# Reading an antibody interface, one swap at a time

The binder studied here, an antibody Fv, covers a largely helical surface where histidines and a short hydrophobic strip lie among many charged side chains. The target is a DUF6457 domain-containing protein from *Rothia*. Nothing was tested at the bench: the structures, and every effect on binding described below, are a model's predictions.

Target sequence: MTEKSPHDLELARQFLAQLADRLNLDPALIGQTMPHLLSMTKHVAHGVVRPAAPLAAFLVGYAAGQAPGQDADEQVEGVRAALEQVEILIDEYKERADG

Starting design: VH: QVQLQQSGADLVRPGASVKLSCTASGFTDDYIRLHWVKQRPEQGLEWIGRIELDDGSTKYAPKFQDKATLTADTSSNTAYLQLSSLTSEDTAVYYCGRGLTQGSWGQGTTLTVSS VL: DIVMTQSQKLMSTSVGDRVSITCKASQIIRDGVAWYQQKPGQSPKPLIYLASNRNTGVPDRFTGSGSGTDFTLTINNVQSDDLADYFCLQYRQYPFTFGAGTKLELK

Structure prediction before any mutation:
């Protein structure tokens, strides 16, 4: 993922908040997780391959959604926990490629 | 073959700061993530954190969050571990690794903090 | 933090024996466990990743097993070259945490 301007990031936040509302999700969820998701997708794109990045984000969201917390803070933590698994897998993947 | 070369042993006084280095070579791609581990004879091995060399992104173990700072110089494929406010508890061997589980670790850097 | 407990600090053995070194996690983890061998003056050498996969160059007399909370490194037909310290690592979640180690020595 290339680095985005502050204007582009604000447009993304506005779009995604509206998307969350249409999907009956609390917009605070994406607002609080966006920096972590952007970091993870960048690491997947560079460390594995670019097409895997959006699909990893889908799997993170799907996994977190299967046992959602009751409030926004718990839901954010669920997403962060799933994101950590992606980061750990990238390490394992790169170790095999080096060897 | 991937190789990690760590900086040499260092002797420092309490209260000072030190910066240890780990230079990576022999990689076949541009994506380099390095881990740091501390080893003391009586306290065993402790994971300090990891850093992405290309964007400086870090993750720290909570116990090291106020002690250690990880930085990188992408042009030289070098990662740095800075330790601040040194005490005798920081006397240890410090290792870097491309990953922890499948590749060779660096040779280690011995840090001695002595008054 | 996940605590990894190696209950045996020291194990004595003879060449040719079979030994099992255990590591217990303080909570259920899948298979994110690695095992290391360390000899005096050397860096830890990775032996096993993902609980049961041998790294390149590791003799097949080393086997890893377990899931959940109980993990074992088994060394069959112990050789004198296998006398070292052995550590486990969980890397299922951050922060990564190591066991305190088990020293394997000759009787």
């Amino acid at each position: 993922m290339t680095e985005k301007s502050p204007h582009d990031l604000e447009l993304a936040r506005q779009f995604l908040a509206q998307l969350a509302d249409r999907l009956n999700l609390d917009p605070a969820l994406i607002g609080q997780t966006m920096p972590h998701l952007l970091s993870m997708t960048k690491h997947v794109a560079h460390g594995v391959v670019r097409p895997a990045a959006p699909l990893a984000a889908f799997l993170v969201g799907y996994a977190a959604g299967q046992a959602p917390g009751q409030d926004a803070d718990e839901q954010v933590e669920g997403v962060r926990a799933a994101l950590e698994q992606v980061e750990i897998l990238i390490d394992e993947y790169k170790e095999r490629a080096d060897g | 073959q991937v190789q990690l070369q760590q900086s040499g042993a260092d002797l420092v006084r309490p209260g000072a700061s030190v910066k240890l280095s780990c230079t990576a070579s022999g990689f076949t791609d541009d994506y380099i993530r390095l881990h740091w581990v501390k080893q003391r004879p009586e306290q065993g091995l402790e994971w300090i954190g990891r850093i992405e060399l290309d964007d400086g992104s870090t993750k720290y173990a909570p116990k090291f969050q106020d002690k250690a700072t990880l930085t990188a110089d992408t042009s030289s494929n070098t990662a740095y571990l800075q330790l601040s406010s040194l005490t005798s508890e920081d006397t240890a061997v410090y290792y870097c690794g491309r990953g922890l589980t499948q590749g060779s670790w660096g040779q280690g850097t011995t840090l001695t903090v002595s008054s | 933090d996940i605590v990894m407990t190696q209950s045996q600090k020291l194990m004595s053995t003879s060449v040719g024996d079979r030994v099992s070194i255990t590591c217990k996690a303080s909570q259920i983890i899948r298979d994110g466990v690695a095992w290391y061998q360390q000899k005096p003056g050397q860096s830890p050498k990775p032996l096993i990743y993902l609980a049961s996969n041998r790294n390149t160059g590791v003799p097949d007399r080393f086997t890893g097993s377990g899931s959940g909370t109980d993990f074992t490194l088994t060394i069959n037909n112990v050789q004198s070259d296998d006398l070292a310290d052995y550590f486990c690592l969980q890397y299922r979640q951050y922060p990564f945490t190591f066991g305190a180690g088990t020293k394997l020595e000759l009787k």

Residues are numbered sequentially along each chain. At one side of the target's surface sit Lys42, His43, His46 and Gly47. Beside them runs a helix rich in acids (Glu84, Glu87, Asp91, Glu92, Glu95, Asp98), with Ile88 and Ile90 between them and Lys94 and Arg96 adding positive charge. The heavy chain covers most of this, while light-chain Tyr91, Arg92, Tyr94 and Phe96 reach Gln85, Glu84, Ile88 and Glu92. The starting design was the first incumbent, the design each variant had to beat.

## Heavy-chain threonine 101 to valine, glycine 103 to leucine

Due to these two swaps, the interaction was predicted to be essentially undisturbed, so the incumbent stayed. Thr101 had bonded to the target's Glu95 through both backbone and side chain; Val101 kept only the backbone bond. Leu103 added packing on Glu95 and Asp98. The lost polar contact and the added packing may have offset each other.

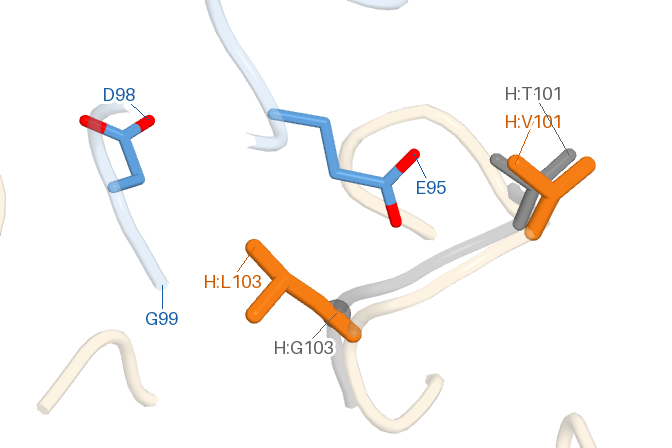
Heavy-chain threonine 101 to valine and glycine 103 to leucine near target Glu95, Asp98 and Gly99, with old side chains gray, new ones orange and target residues blue. In every panel, a dashed line is a polar contact in that particular model; the text counts only contacts that most of the models share.

## Heavy-chain tyrosine 31 to phenylalanine

The predicted outcome of this swap for engagement of the target was an improvement, and Phe31 was carried forward. Tyr31 had packed on the target's His46, Gly47, Ile90 and Lys94. Phe31 kept all four and added His43. The ring made no hydrogen bond in either form, so losing the hydroxyl probably cost little in this mostly packed spot.

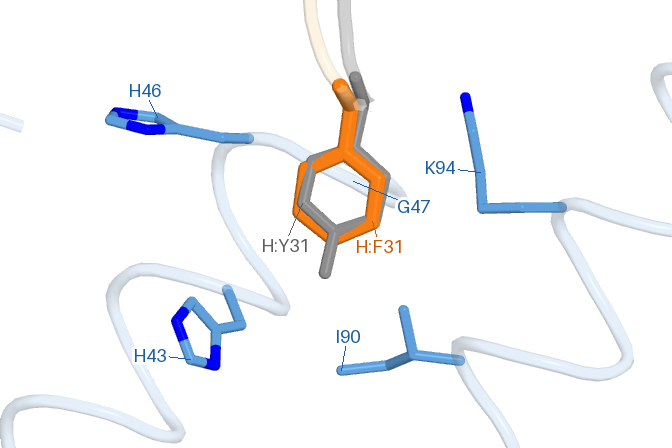
Heavy-chain tyrosine 31 to phenylalanine, with target His43, His46, Gly47, Ile90 and Lys94.

## Heavy-chain lysine 59 to arginine, leucine 100 to proline; light-chain tyrosine 94 to phenylalanine

The predicted binding call for this trio was a loss, and the incumbent stayed. The binder shifted on the target. Lys59 had paired with Glu84; Arg59 paired with Glu77 instead, close to the like-charged Arg80. Pro100 lost the backbone bond to Glu95, and Phe94 kept its packing on Glu84 but not on Ile88. Crowded positive charge may have contributed, but the three swaps cannot be separated.

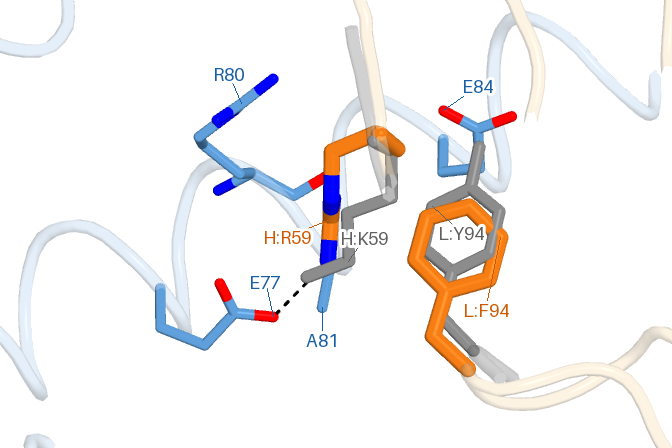
Heavy-chain lysine 59 to arginine and light-chain tyrosine 94 to phenylalanine near target Glu77, Arg80, Ala81 and Glu84, with the old binder laid onto the new pose.

## Heavy-chain glutamate 52 to asparagine, serine 57 to threonine

Modeling suggested that, upon these swaps, the binder gained affinity for the target, and both were carried forward. Glu52 had packed on His43, and Asn52 did the same without the negative charge. Ser57 had only grazed Ser39 and His43, whereas Thr57 formed a hydrogen bond to His43. Removing an acid from a surface rich in acids may have helped, though the pair was tried only together.

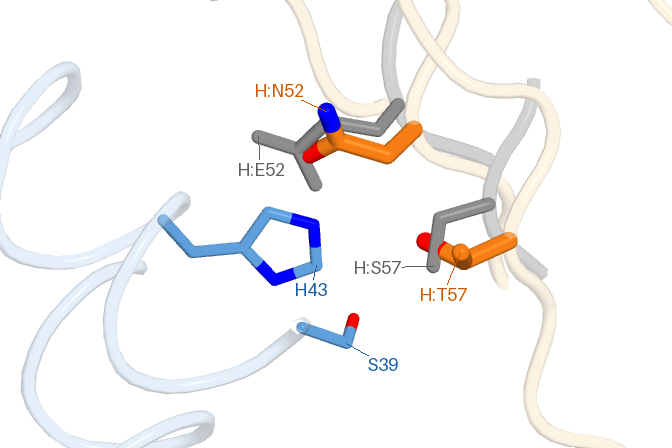
Heavy-chain glutamate 52 to asparagine and serine 57 to threonine, beside target Ser39 and His43.

## Heavy-chain aspartate 55 to glutamate, leucine 100 to methionine

Due to this pair, the interaction was predicted to be undermined, and the incumbent stayed. Asp55 had formed a salt bridge with the target's Lys42 and a hydrogen bond to His43; Glu55 kept only the latter. Met100 preserved the backbone bond to Glu95. The charge at 55 was unchanged, so the longer side chain may simply have fitted Lys42 less well, but neither swap was tested alone.

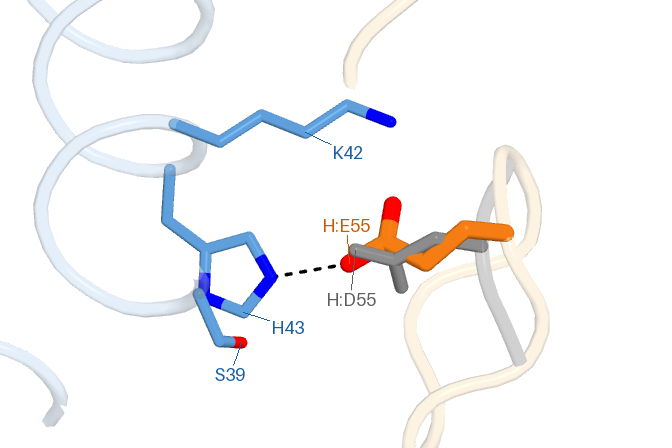
Heavy-chain aspartate 55 to glutamate, with target Ser39, Lys42 and His43.

## Heavy-chain threonine 101 to isoleucine

The predicted outcome of this swap was a loss, and the incumbent stayed. Ile101 kept the backbone bond to Glu95 but replaced the side-chain hydrogen bond with packing. Valine had lost that same bond without a predicted penalty, albeit alongside Leu103, so the bond alone may not explain the result. Isoleucine's extra greasy bulk against a charged glutamate is a possible reason.

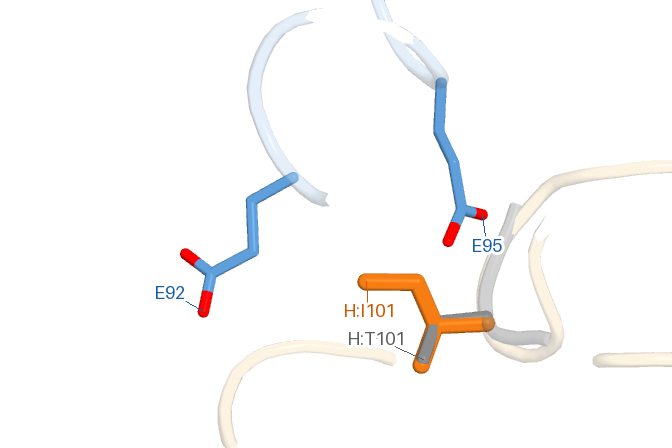
Heavy-chain threonine 101 to isoleucine, near target Glu92 and Glu95.

## Heavy-chain arginine 33 to tyrosine, aspartate 54 to tryptophan, glycine 103 to histidine

The predicted binding call for this trio was a gain, and all three swaps were carried forward. Arg33 had made salt bridges with Glu87 and Asp91; Tyr33 gave those up for a hydrogen bond to Glu87 and packing on Ile90 and Asp91. Asp54 had no steady contact, whereas Trp54 packed on Lys42, His43 and His46 and hydrogen-bonded to His46. His103 added packing on Glu95 and Asp98, plus a side-chain bond to the backbone of Glu95. The broader aromatic contact plausibly outweighed the lost charge pairs, but no single swap can claim the gain.

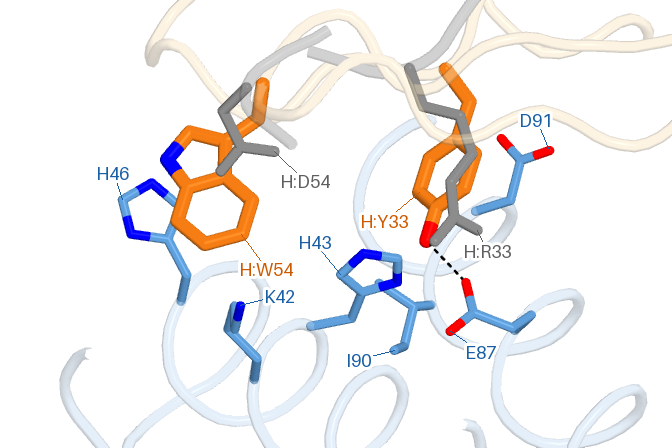
Heavy-chain arginine 33 to tyrosine and aspartate 54 to tryptophan, with target Lys42, His43, His46, Glu87, Ile90 and Asp91.

## Heavy-chain glutamine 102 to arginine; light-chain glycine 32 to serine, valine 33 to leucine

Modeling suggested that, upon these swaps, the binder roughly retained its affinity for the target; the incumbent stayed. Arg102 kept its backbone bond to Glu95 and its packing there, but lost packing on Arg96. Neither light-chain position touched the target steadily before or after, which probably explains why those swaps mattered little.

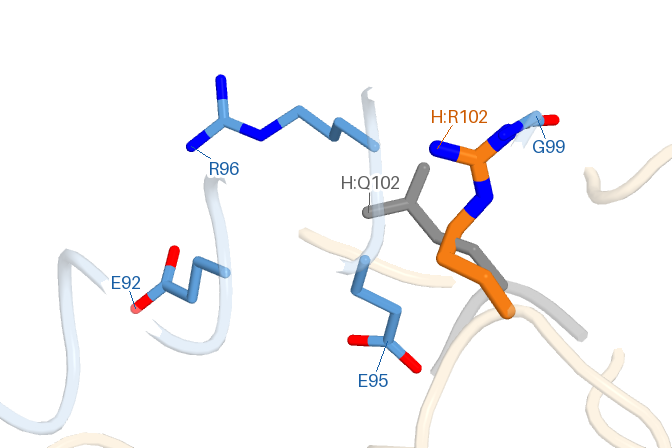
Heavy-chain glutamine 102 to arginine, from the variant with two light-chain swaps, near target Glu92, Glu95, Arg96 and Gly99.

## Heavy-chain glutamine 102 to arginine alone

Due to this single swap, the interaction was again predicted to be essentially undisturbed, and the incumbent stayed. The contacts at 102 changed just as before. Arginine's attraction to Glu95 may be balanced by its repulsion from Arg96.

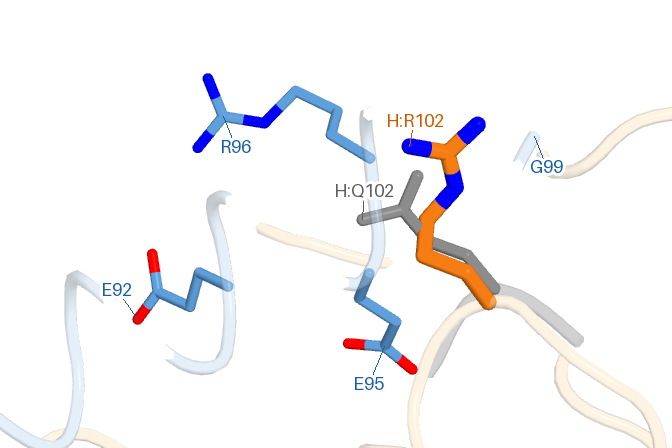
Heavy-chain glutamine 102 to arginine as a lone swap, near target Glu92, Glu95, Arg96 and Gly99.

## Light-chain arginine 30 to serine

The predicted outcome of this swap was no appreciable change, and the incumbent stayed. Neither Arg30 nor Ser30 had a steady contact with the target, so losing the positive charge probably had little to act on.

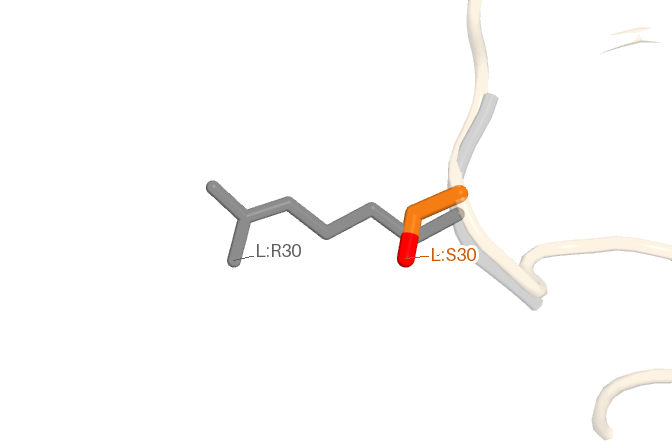
Light-chain arginine 30 to serine, with no target residue close enough to be drawn.

## Heavy-chain threonine 58 to serine, glutamine 102 to arginine

The predicted binding call for this pair was little or no change, and the incumbent stayed. Position 58 had no steady contact with either residue. Arg102 kept its hold on Glu95 but now sat close to the like-charged Arg96. Nearby, Thr57 regained a hydrogen bond to His43 while Asp55 lost its packing there, a trade that may have been neutral.

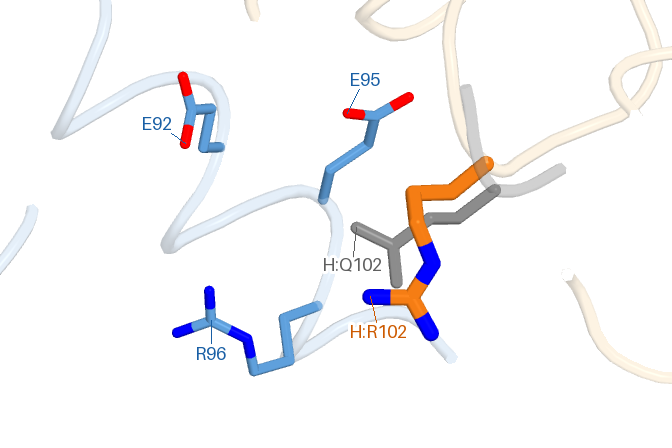
Heavy-chain glutamine 102 to arginine, from the variant with serine 58, near target Glu92, Glu95 and Arg96.

## Heavy-chain glycine 99 to alanine; light-chain tyrosine 91 to phenylalanine, arginine 92 to lysine

Modeling suggested that, upon these swaps, the binder lost affinity for the target, and the incumbent stayed. Yet Phe91 still packed on Glu92, Lys92 kept the backbone bond to Gln85, and Ala99 gained packing on Glu95. These contacts do not explain the loss, and the trio leaves its source open.

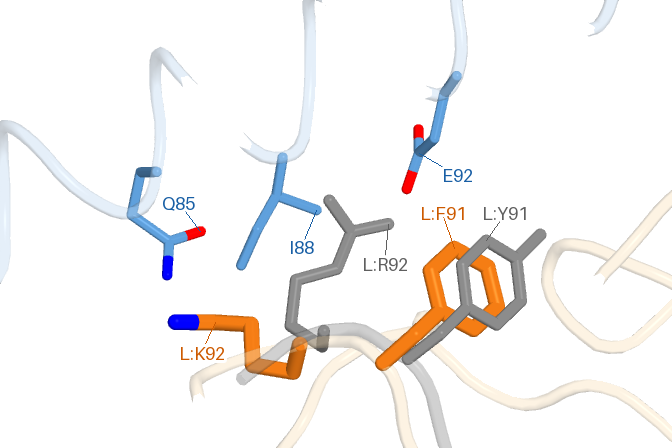
Light-chain tyrosine 91 to phenylalanine and arginine 92 to lysine, with target Gln85, Ile88 and Glu92.

## Heavy-chain leucine 34 to isoleucine, glutamine 102 to arginine

Due to this pair, the interaction was predicted to be largely undisturbed, and the incumbent stayed. Position 34 had no steady contact before or after, and the swap there kept a similar size and greasiness. Arg102 again held Glu95 while sitting near Arg96.

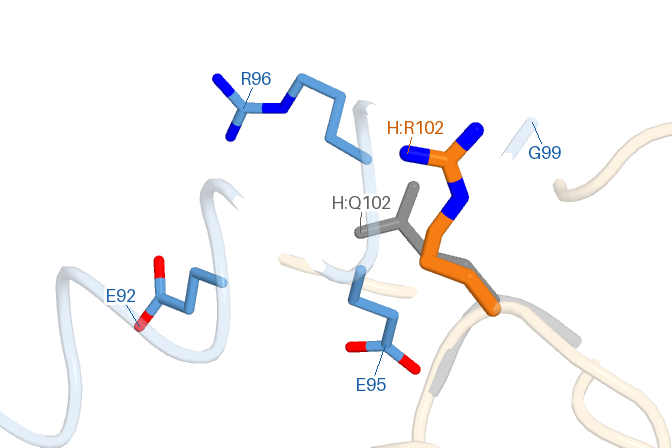
Heavy-chain glutamine 102 to arginine, from the variant with isoleucine 34, near target Glu92, Glu95, Arg96 and Gly99.

## Heavy-chain tyrosine 33 to aspartate

The predicted outcome of this single swap was a large loss, and the incumbent stayed. Tyr33 had bonded to Glu87 and packed on Ile90 and Asp91. With Asp33, the model could not place the binder reliably. The likely reason is charge: an acid here would face two target acids, without the ring's packing.

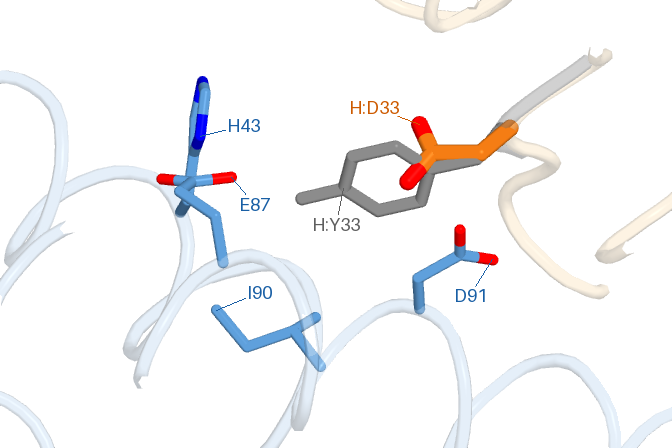
Heavy-chain tyrosine 33 to aspartate, laid onto the earlier design's pose, with target His43, Glu87, Ile90 and Asp91.

## Heavy-chain histidine 35 to asparagine, lysine 59 to arginine, arginine 98 to asparagine

The predicted binding call for this trio was a large loss, and the incumbent stayed. His35 had hydrogen-bonded to Asp91, Lys59 had paired with Glu84, and Arg98 had bridged Asp91 and Asp98 while packing on Lys94. No dependable placement emerged for the variant. Losing Arg98's positive charge among acids is a plausible cause, though the swaps were not separated.

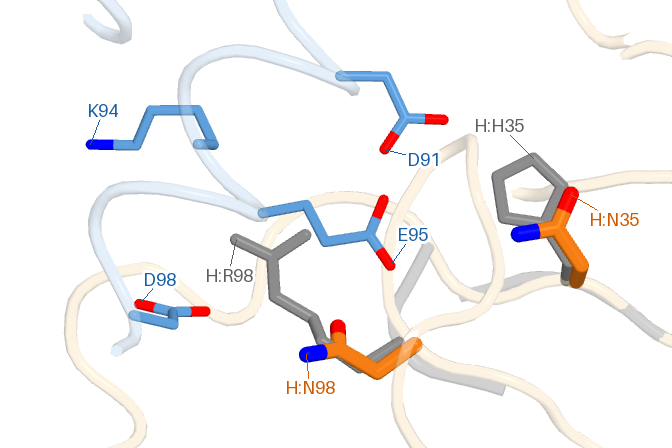
Heavy-chain histidine 35 to asparagine and arginine 98 to asparagine, laid onto the earlier design's pose, with target Asp91, Lys94, Glu95 and Asp98.

## Heavy-chain glycine 99 to alanine; light-chain leucine 50 to proline, tyrosine 94 to aspartate

Modeling suggested that, upon these swaps, the binder lost much of its affinity for the target, and the incumbent stayed. Tyr94 had packed on Glu84 and Ile88, while Gly99 and Leu50 made only glancing contact. The model again gave no trustworthy placement. Asp94 would put an acid beside Glu84 in place of a ring, a possible cause that the other two swaps obscure.

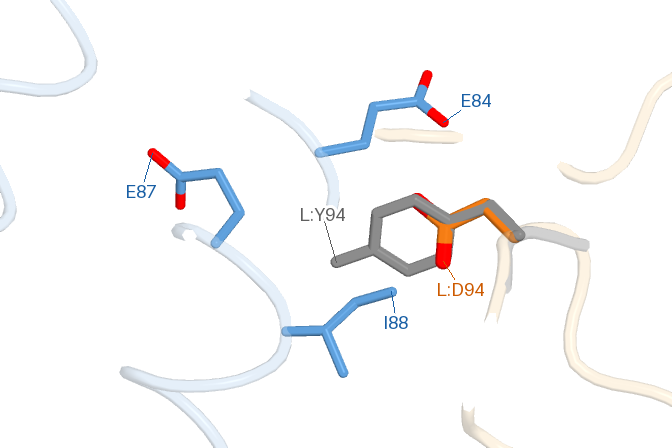
Light-chain tyrosine 94 to aspartate, laid onto the earlier design's pose, with target Glu84, Glu87 and Ile88.

## The overall best design

The last incumbent, carrying heavy-chain Tyr33, Trp54 and His103 on top of Phe31, Asn52 and Thr57, was the overall best. It was predicted to bind far better than the start, with moderate confidence in its modelled interface.

Final design: VH: QVQLQQSGADLVRPGASVKLSCTASGFTDDFIYLHWVKQRPEQGLEWIGRINLWDGTTKYAPKFQDKATLTADTSSNTAYLQLSSLTSEDTAVYYCGRGLTQHSWGQGTTLTVSS VL: DIVMTQSQKLMSTSVGDRVSITCKASQIIRDGVAWYQQKPGQSPKPLIYLASNRNTGVPDRFTGSGSGTDFTLTINNVQSDDLADYFCLQYRQYPFTFGAGTKLELK

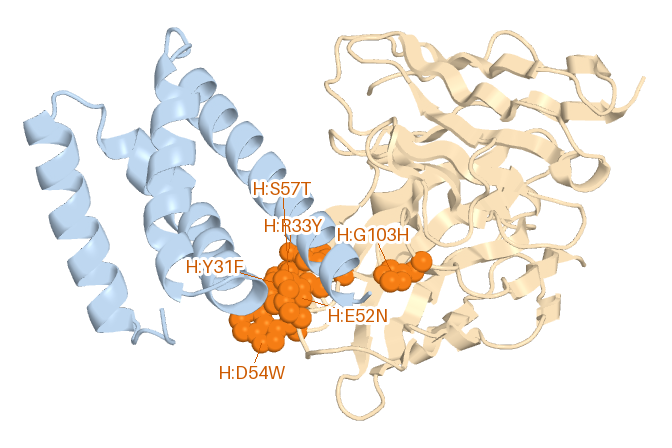
The whole final complex, with the target pale blue, the binder pale orange and the side chains that differ from the start shown as orange spheres.

## What this target wants from a binder

The predictions favor aromatic packing on the histidine side of the site. Heavy-chain phenylalanine 31 has the clearest support, having been swapped alone; tryptophan 54 fits the same picture but arrived with other swaps. At heavy-chain 33, tyrosine is favored and aspartate strongly disfavored; tyrosine's edge over arginine rests on a joint variant.

Facing the acidic helix, the model favors positive or neutral polar side chains. Heavy-chain Arg50, Lys59 and Arg98 pair with Glu87, Glu84, and Asp91 with Asp98, respectively. Arg50 was never varied, and the swaps at 59 and 98 were tested only in company. New acids look risky here, although Asp55 is worth keeping near Lys42 and His43, with glutamate less favored in a joint test.

Against Glu95, threonine 101 is preferred to isoleucine, while 102 tolerates glutamine or arginine. On the light chain, an aromatic residue at 94 suits Ile88, with tyrosine the safest choice so far, though its replacements were never tested alone. Light-chain 30, 32 and 33, away from the target, appear free to vary among the residues tried.